User: A phenylalanine on a helix of the Flavobacteriaceae NIPSNAP protein lies where a nanobody's framework and CDR3 meet. What surrounds it?

Target: MITCHLKYIIDPYQLAAFEDYSKRWIKIVNRLGGQHHGYFMPSEGANNIAYALFSFPSFADYENYRKKMFSKDDKECVEAFKIAEDTRCIISYERNFLRPVFE

Starting nanobody: QVQLQESGGGLVQPGGSLRLSCAASGFTFGRHEMSWVRQAPGEGREWVSSIDNNTDHKYYADSVKGRFTIARDNVKNTLYLLMDSLKSDDTAVYYCARDFEFIFSRNSWGQGTQVTVSS

Co-folded model of the target and the binder:
Amino acid sequence: MITCHLKYIIDPYQLAAFEDYSKRWIKIVNRLGGQHHGYFMPSEGANNIAYALFSFPSFADYENYRKKMFSKDDKECVEAFKIAEDTRCIISYERNFLRPVFE
Amino acid sequence: QVQLQESGGGLVQPGGSLRLSCAASGFTFGRHEMSWVRQAPGEGREWVSSIDNNTDHKYYADSVKGRFTIARDNVKNTLYLLMDSLKSDDTAVYYCARDFEFIFSRNSWGQGTQVTVSS
């Protein structure tokens, strides 16, 4: 099992747009073979940093997810990407793949 | 100001090869995932390939896997697409895009470079 960790630098004036993006993406990851652990929005402290975590059974499953998310026929993905483009709520991100440890 | 300039397109016969380039400026190139997308006349945008910003992992659409190779040069701020075994279905305008959230956005693309595969 691998876990994808995303650190987002977001536009603090577009938090509502990023939250909408986040809710859509949780559903998309779960539909495309992953398990989403949630987005973590600013609460106290810095107002422009958010995190997301989701897992796949293997890197091969993650690669298949990447192919499917970019299908021009996947309206849910296209609509989610359009939020980010139209609002420019995501300034940058950093992606790391982690080995999860659970009890 | 973000600027992306595609080049290297042209007319080739089926089975031919081309190398596309995307010169990038106005941002820290090595910190951003880069993608190639293409658009044939009367068609929607089609994702072709992506390369991660910090893992160097490469992703390909099934229609091009094994024939196309994405690469980047972070010193020259240039993205490449090496296209081999070209088919008529590869005829399109090819665009580079910064960050995967914008691969469906016309406003995030450069002018594009035309690739025409015909006998």

Advisor: That is target F70, numbering each chain sequentially rather than by an antibody scheme. Target F81 and Y93 extend the aromatic surface, while target R66 and R95 face acidic binder side chains. All structures here are models, so every effect on binding is a prediction, not a measurement.

User: The first step is T55F in the binder's CDR2, where threonine only grazes target R95. What happens?

Advisor: Predicted affinity is about the same, so the start remains the working design. The ring finds no lasting partner. Binder D52 loses its salt bridges, and the contacts do not explain why that costs so little.

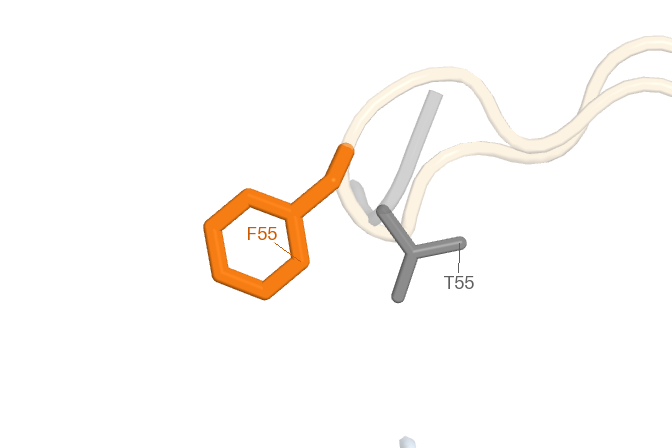
T55F is shown with the old side chain gray and the new one orange, with no target residue (blue in other close-ups) near enough to draw. In every panel, a dashed line is a polar contact in that particular model; the text follows the consensus of the predictions, so the two can differ.

User: What about F104L in CDR3, whose ring rests against target F70 and F81?

Advisor: It is roughly level by the score and is not kept. The binder shifts, leucine meets target I90, and binder F102 picks up target F70, perhaps compensating.

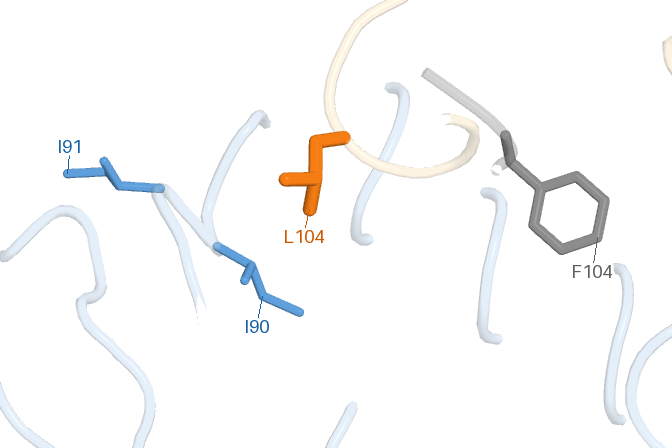
F104L appears with target I90 and I91.

User: And N107R, at a CDR3 position with no stable target contact?

Advisor: No real change is predicted, and asparagine stays. Although the pose moves, arginine also finds no partner, which probably explains the tie.

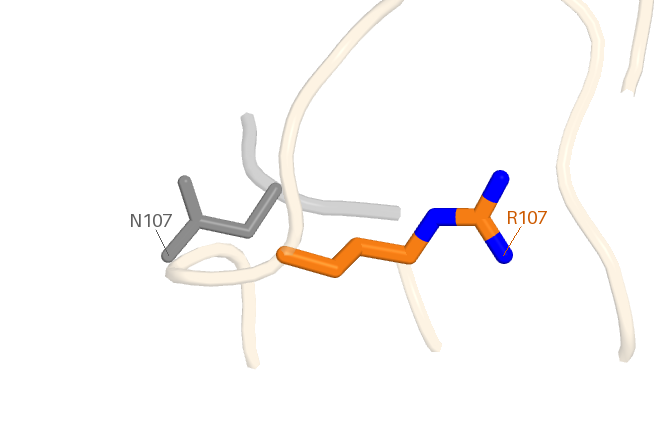
N107R is shown with no target residue in range.

User: Binder D52 in CDR2 forms salt bridges with target R66 and R95. How does D52K fare?

Advisor: It is expected to reduce affinity. In a shifted pose, lysine merely brushes target F59 and E63. A positive charge is presumably unwelcome beside the arginines.

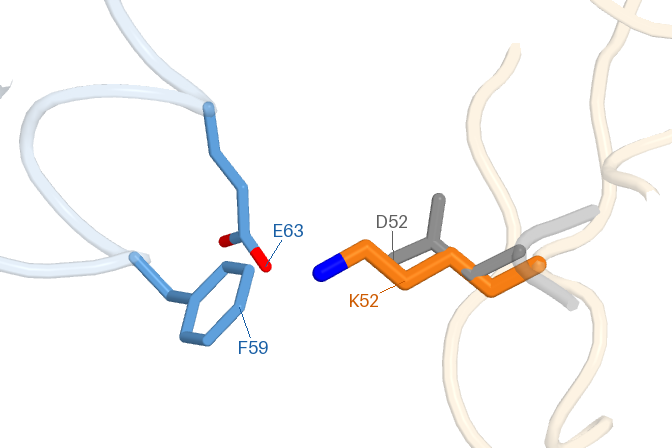
D52K appears with target F59 and E63.

User: Next is E33Y+H57F. In CDR1, E33 pairs with those arginines and hydrogen-bonds to target Y93; in CDR2, H57 leans on target F59.

Advisor: The pair gives a predicted loss. No reliable pose emerges, so new contacts cannot be described. Removing the acid is a plausible cause, but the replacements are not separated.

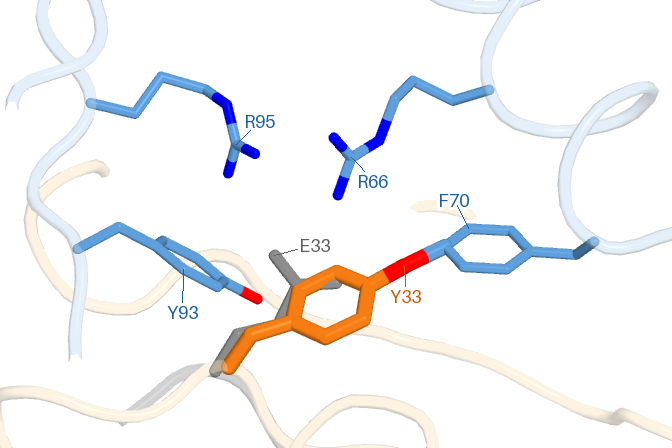
E33Y appears with target R66, F70, Y93 and R95.

User: What does F104Y do to the ring lying against target F70 and F81?

Advisor: It is expected to enhance affinity and enters the working design. Tyrosine contacts target F70 and K72 and hydrogen-bonds to the F70 backbone, which may help anchor the loop. Binder F100 also reaches target Y21.

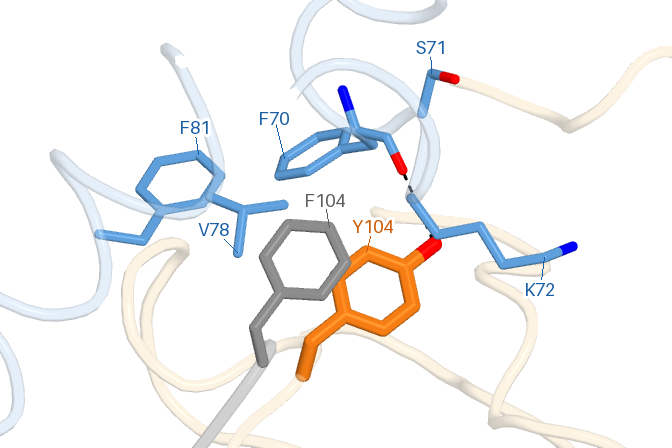
F104Y appears with target F70, S71, K72, V78 and F81.

User: From there, D52N puts an amide in place of the acid bridging target R66 and R95. What follows?

Advisor: This is expected to be a weaker binder. The pose changes, asparagine holds no steady contact, and binder E33 loses target Y93. Similar size apparently cannot substitute for charge.

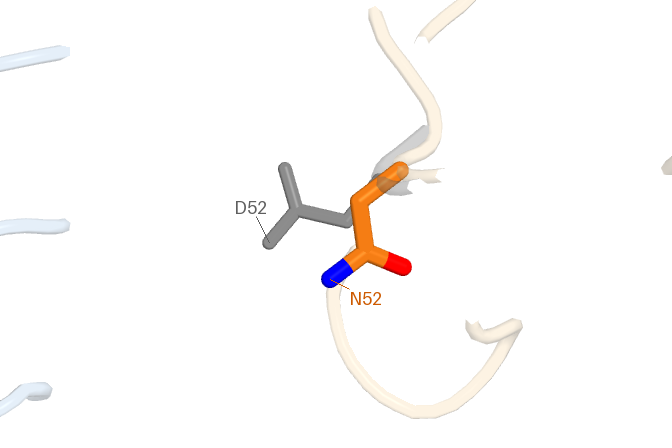
D52N is shown with no target residue close enough to draw.

User: And D52Y, at the same arginine-paired position?

Advisor: It is inferior by the score. With the binder repositioned, tyrosine hydrogen-bonds to target Y62 and R66 and lies against target Y62 and F97. These contacts seem not to repay the lost salt bridges.

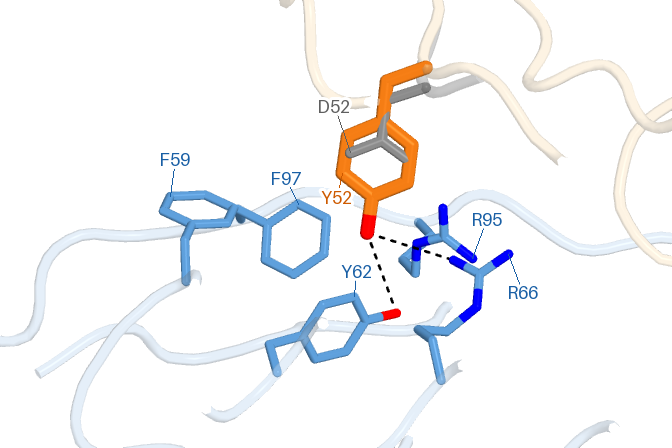
D52Y appears with target F59, Y62, R66, R95 and F97.

User: What about E33W, replacing the glutamate that holds target R66, R95 and Y93?

Advisor: The predicted loss is large. Tryptophan settles against target Y62, R66 and F97, the pose moves, and binder D52 loses its salt bridges too. The bulky neutral ring probably disrupts the whole charged cluster.

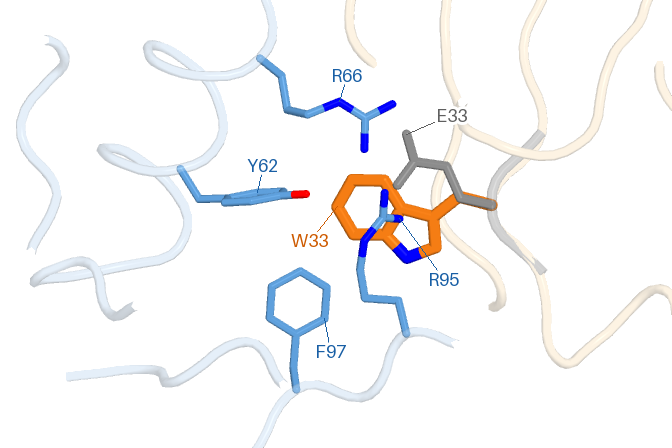
E33W appears with target Y62, R66, F97 and R95.

User: Next is Y104Q+S105R in CDR3. Tyrosine engages target F70 and K72, and serine hydrogen-bonds to target E85.

Advisor: Together they are expected to reduce affinity. In an altered pose, glutamine moves to target A84, R88 and I90, while arginine forms a salt bridge with target E85. Losing the ring may outweigh that bridge, though neither replacement is tested alone.

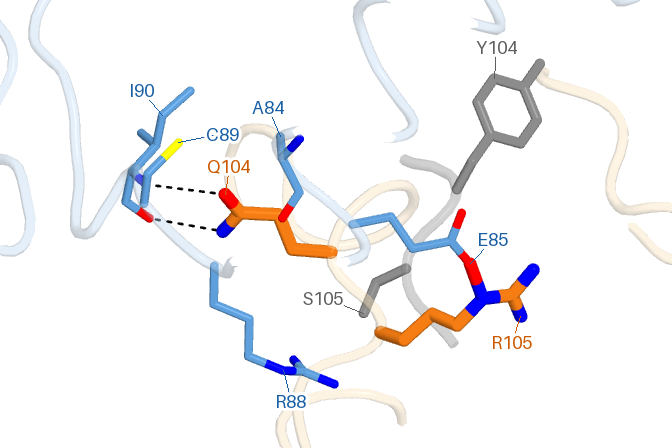
Y104Q+S105R appears with target A84, E85, R88, C89 and I90.

User: How does E33P do, again replacing the partner of target R66, R95 and Y93?

Advisor: A weaker binder is expected. Proline touches target Y93 and R95 in a shifted pose, but cannot form salt bridges. Binder N53 also loses its bond to the target Y93 backbone. The missing carboxylate is the likely common problem at position 33.

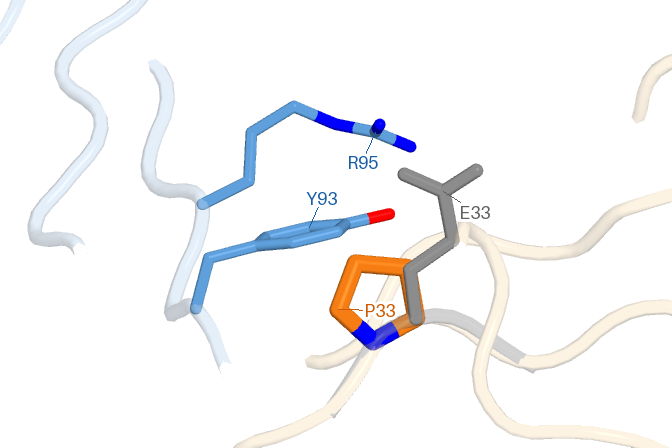
E33P appears with target Y93 and R95.

User: And Y104D+S105R, changing the tyrosine on target F70 and K72 and the serine on target E85?

Advisor: That combination is inferior by the score. Arginine pairs with target E85, and aspartate pairs with target R88 but also sits near the negative E85. Repulsion and lost aromatic packing could both contribute.

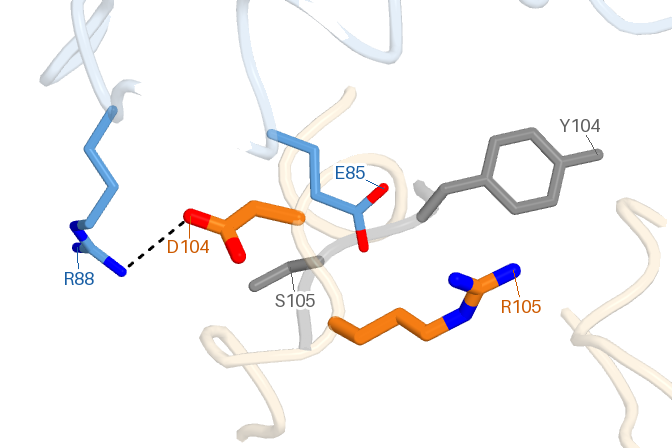
Y104D+S105R appears with target E85 and R88.

User: Binder Y59 in CDR2 lies along target Y62, E63 and R66 on a helix. What does Y59F do?

Advisor: It brings a predicted loss. The ring keeps those neighbours and adds the target's own F59, yet binder E33 loses its hydrogen bond to target Y93, and binder D52 its bridge to target R66. The hydroxyl may support this polar network indirectly.

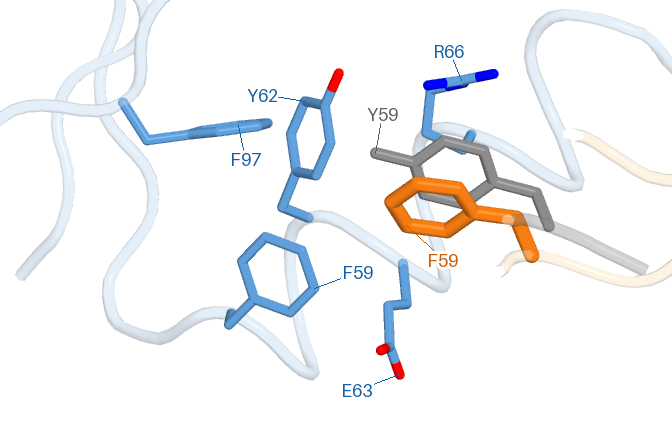
Binder Y59F appears with target F59, Y62, E63, R66 and F97.

User: In CDR3, F100 touches target Y21, F70, F81 and Y93, and its backbone bonds to Y93. What about F100K?

Advisor: This is expected to be a stronger binder and becomes the working design. Lysine retains the contacts with target F70, F81 and Y93 and hydrogen-bonds to target Y8 and Y21. Its carbon chain seems to stand in for the ring while its amine reaches the tyrosines, outweighing the nearby positive charge of target R95.

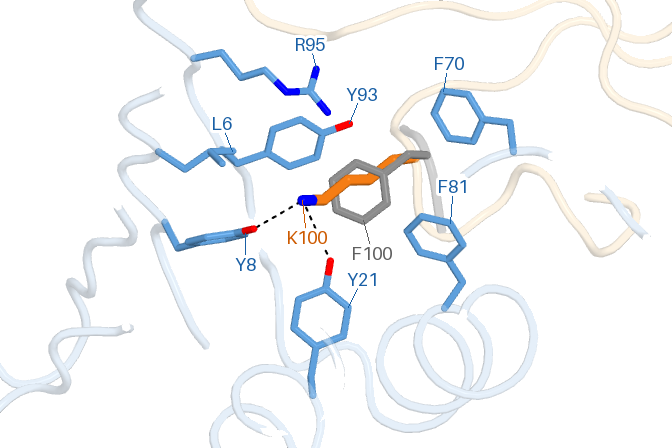
F100K appears with target L6, Y8, Y21, F70, F81, Y93 and R95.

User: Next is D56G+Y104F. D56 in CDR2 has no stable partner; Y104 bonds to the target F70 backbone and touches target F70, S71, K72 and V78.

Advisor: The result is a predicted gain, and both replacements join the working design. Phenylalanine gives up the hydrogen bond, keeps the packing and adds target F81, while glycine makes no steady contact. Better hydrophobic fit or a more relaxed CDR2 turn could be responsible. Neither gets sole credit, especially as tyrosine is preferred in the earlier background.

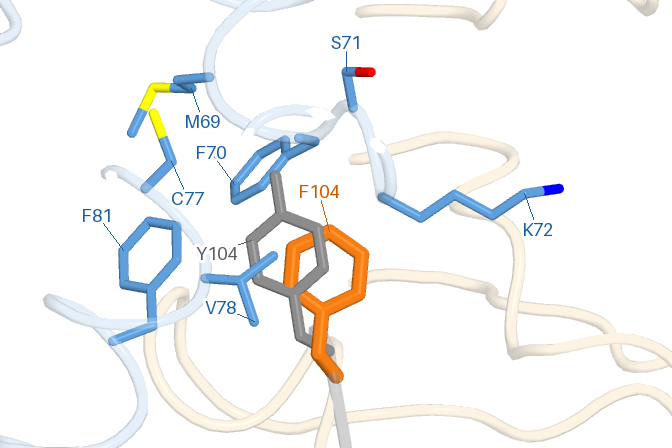
Y104F appears with target M69, F70, S71, K72, C77, V78 and F81.

User: What of F102Y, where the CDR3 ring rests on target E85 and R88?

Advisor: Expected affinity hardly moves, so phenylalanine stays. Tyrosine still touches target E85, and its hydroxyl appears to add nothing useful.

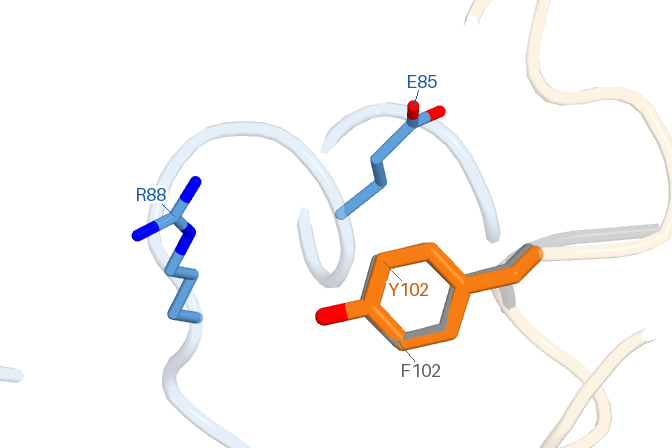
F102Y appears with target E85 and R88.

User: And Y59R, replacing the binder ring against target F59, Y62, E63 and R66?

Advisor: It is expected to reduce affinity sharply. The binder cannot be placed with confidence, so any explanation is tentative, but arginine removes the ring and could be repelled by target R66.

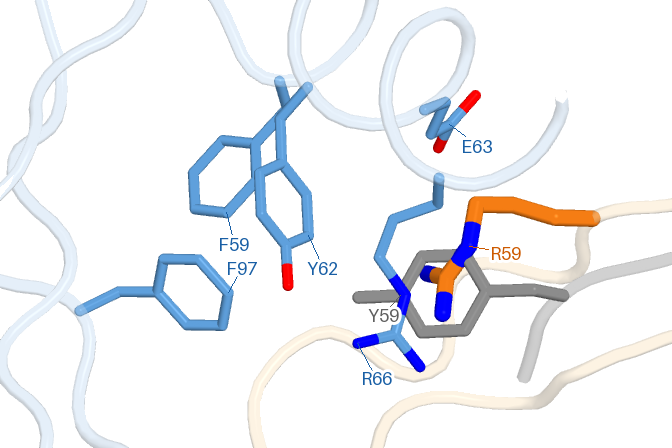
Binder Y59R appears with target F59, Y62, E63, R66 and F97.

User: How about I103T+F104Y? Both CDR3 residues contact target F70, and F104 also meets target S71, K72, V78 and F81.

Advisor: That design is far inferior by the score. Threonine only skims target F70, tyrosine scarcely reaches target E85, and binder K100 loses its bonds to target Y8 and Y21. Since Y104 is accommodated earlier, losing the isoleucine may loosen the loop, but this step does not isolate it.

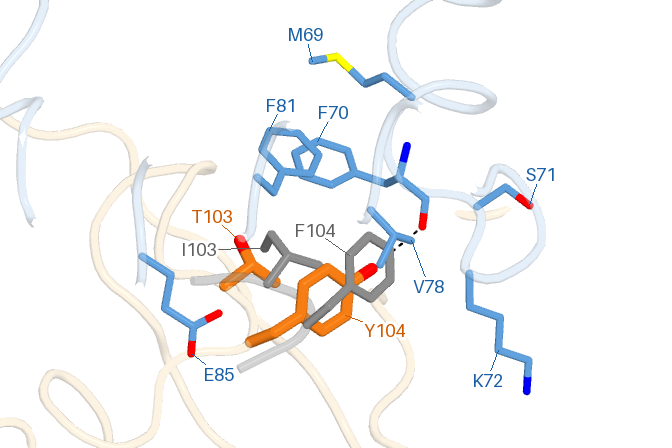
I103T+F104Y appears with target M69, F70, S71, K72, V78, F81 and E85.

User: Which design comes out best overall?

Advisor: The one carrying D56G+F100K, with position 104 back at phenylalanine. It is expected to be a much stronger binder than the start, and its interface is modelled with confidence.

Final nanobody: QVQLQESGGGLVQPGGSLRLSCAASGFTFGRHEMSWVRQAPGEGREWVSSIDNNTGHKYYADSVKGRFTIARDNVKNTLYLLMDSLKSDDTAVYYCARDKEFIFSRNSWGQGTQVTVSS

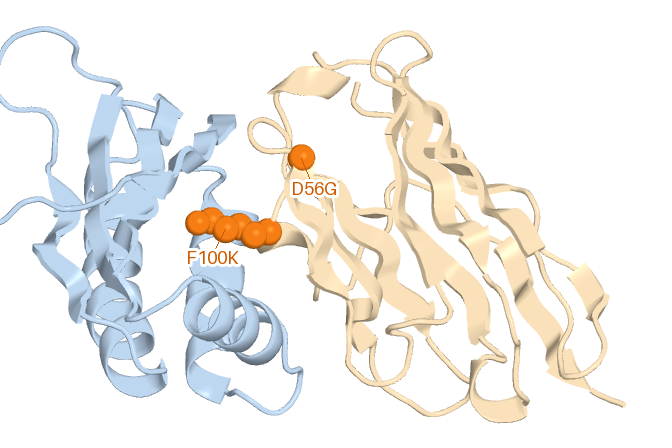
The whole final complex shows the target in pale blue and the binder in pale orange, with orange spheres marking side chains that differ from the start.

User: So what does this target want from a binder?

Advisor: The predictions favor acids at binder positions 33 and 52, facing target R66 and R95, and tyrosine at binder 59 along the helix. In CDR3 they favor lysine at 100, reaching past aromatic residues to target Y8 and Y21, and isoleucine at 103 with an aromatic ring at 104 against target F70. Whether that ring should carry a hydroxyl appears to depend on context, and glycine at 56 is supported only alongside F104. Binder positions 55, 102 and 107 are indifferent to the replacements tried.

The predictions argue against removing either acid, placing a positive charge at binder 52 or 59, or dropping the hydroxyl of binder Y59. They also disfavor the combinations that trade hydrophobic packing around target F70 for smaller polar side chains, even when new salt bridges form.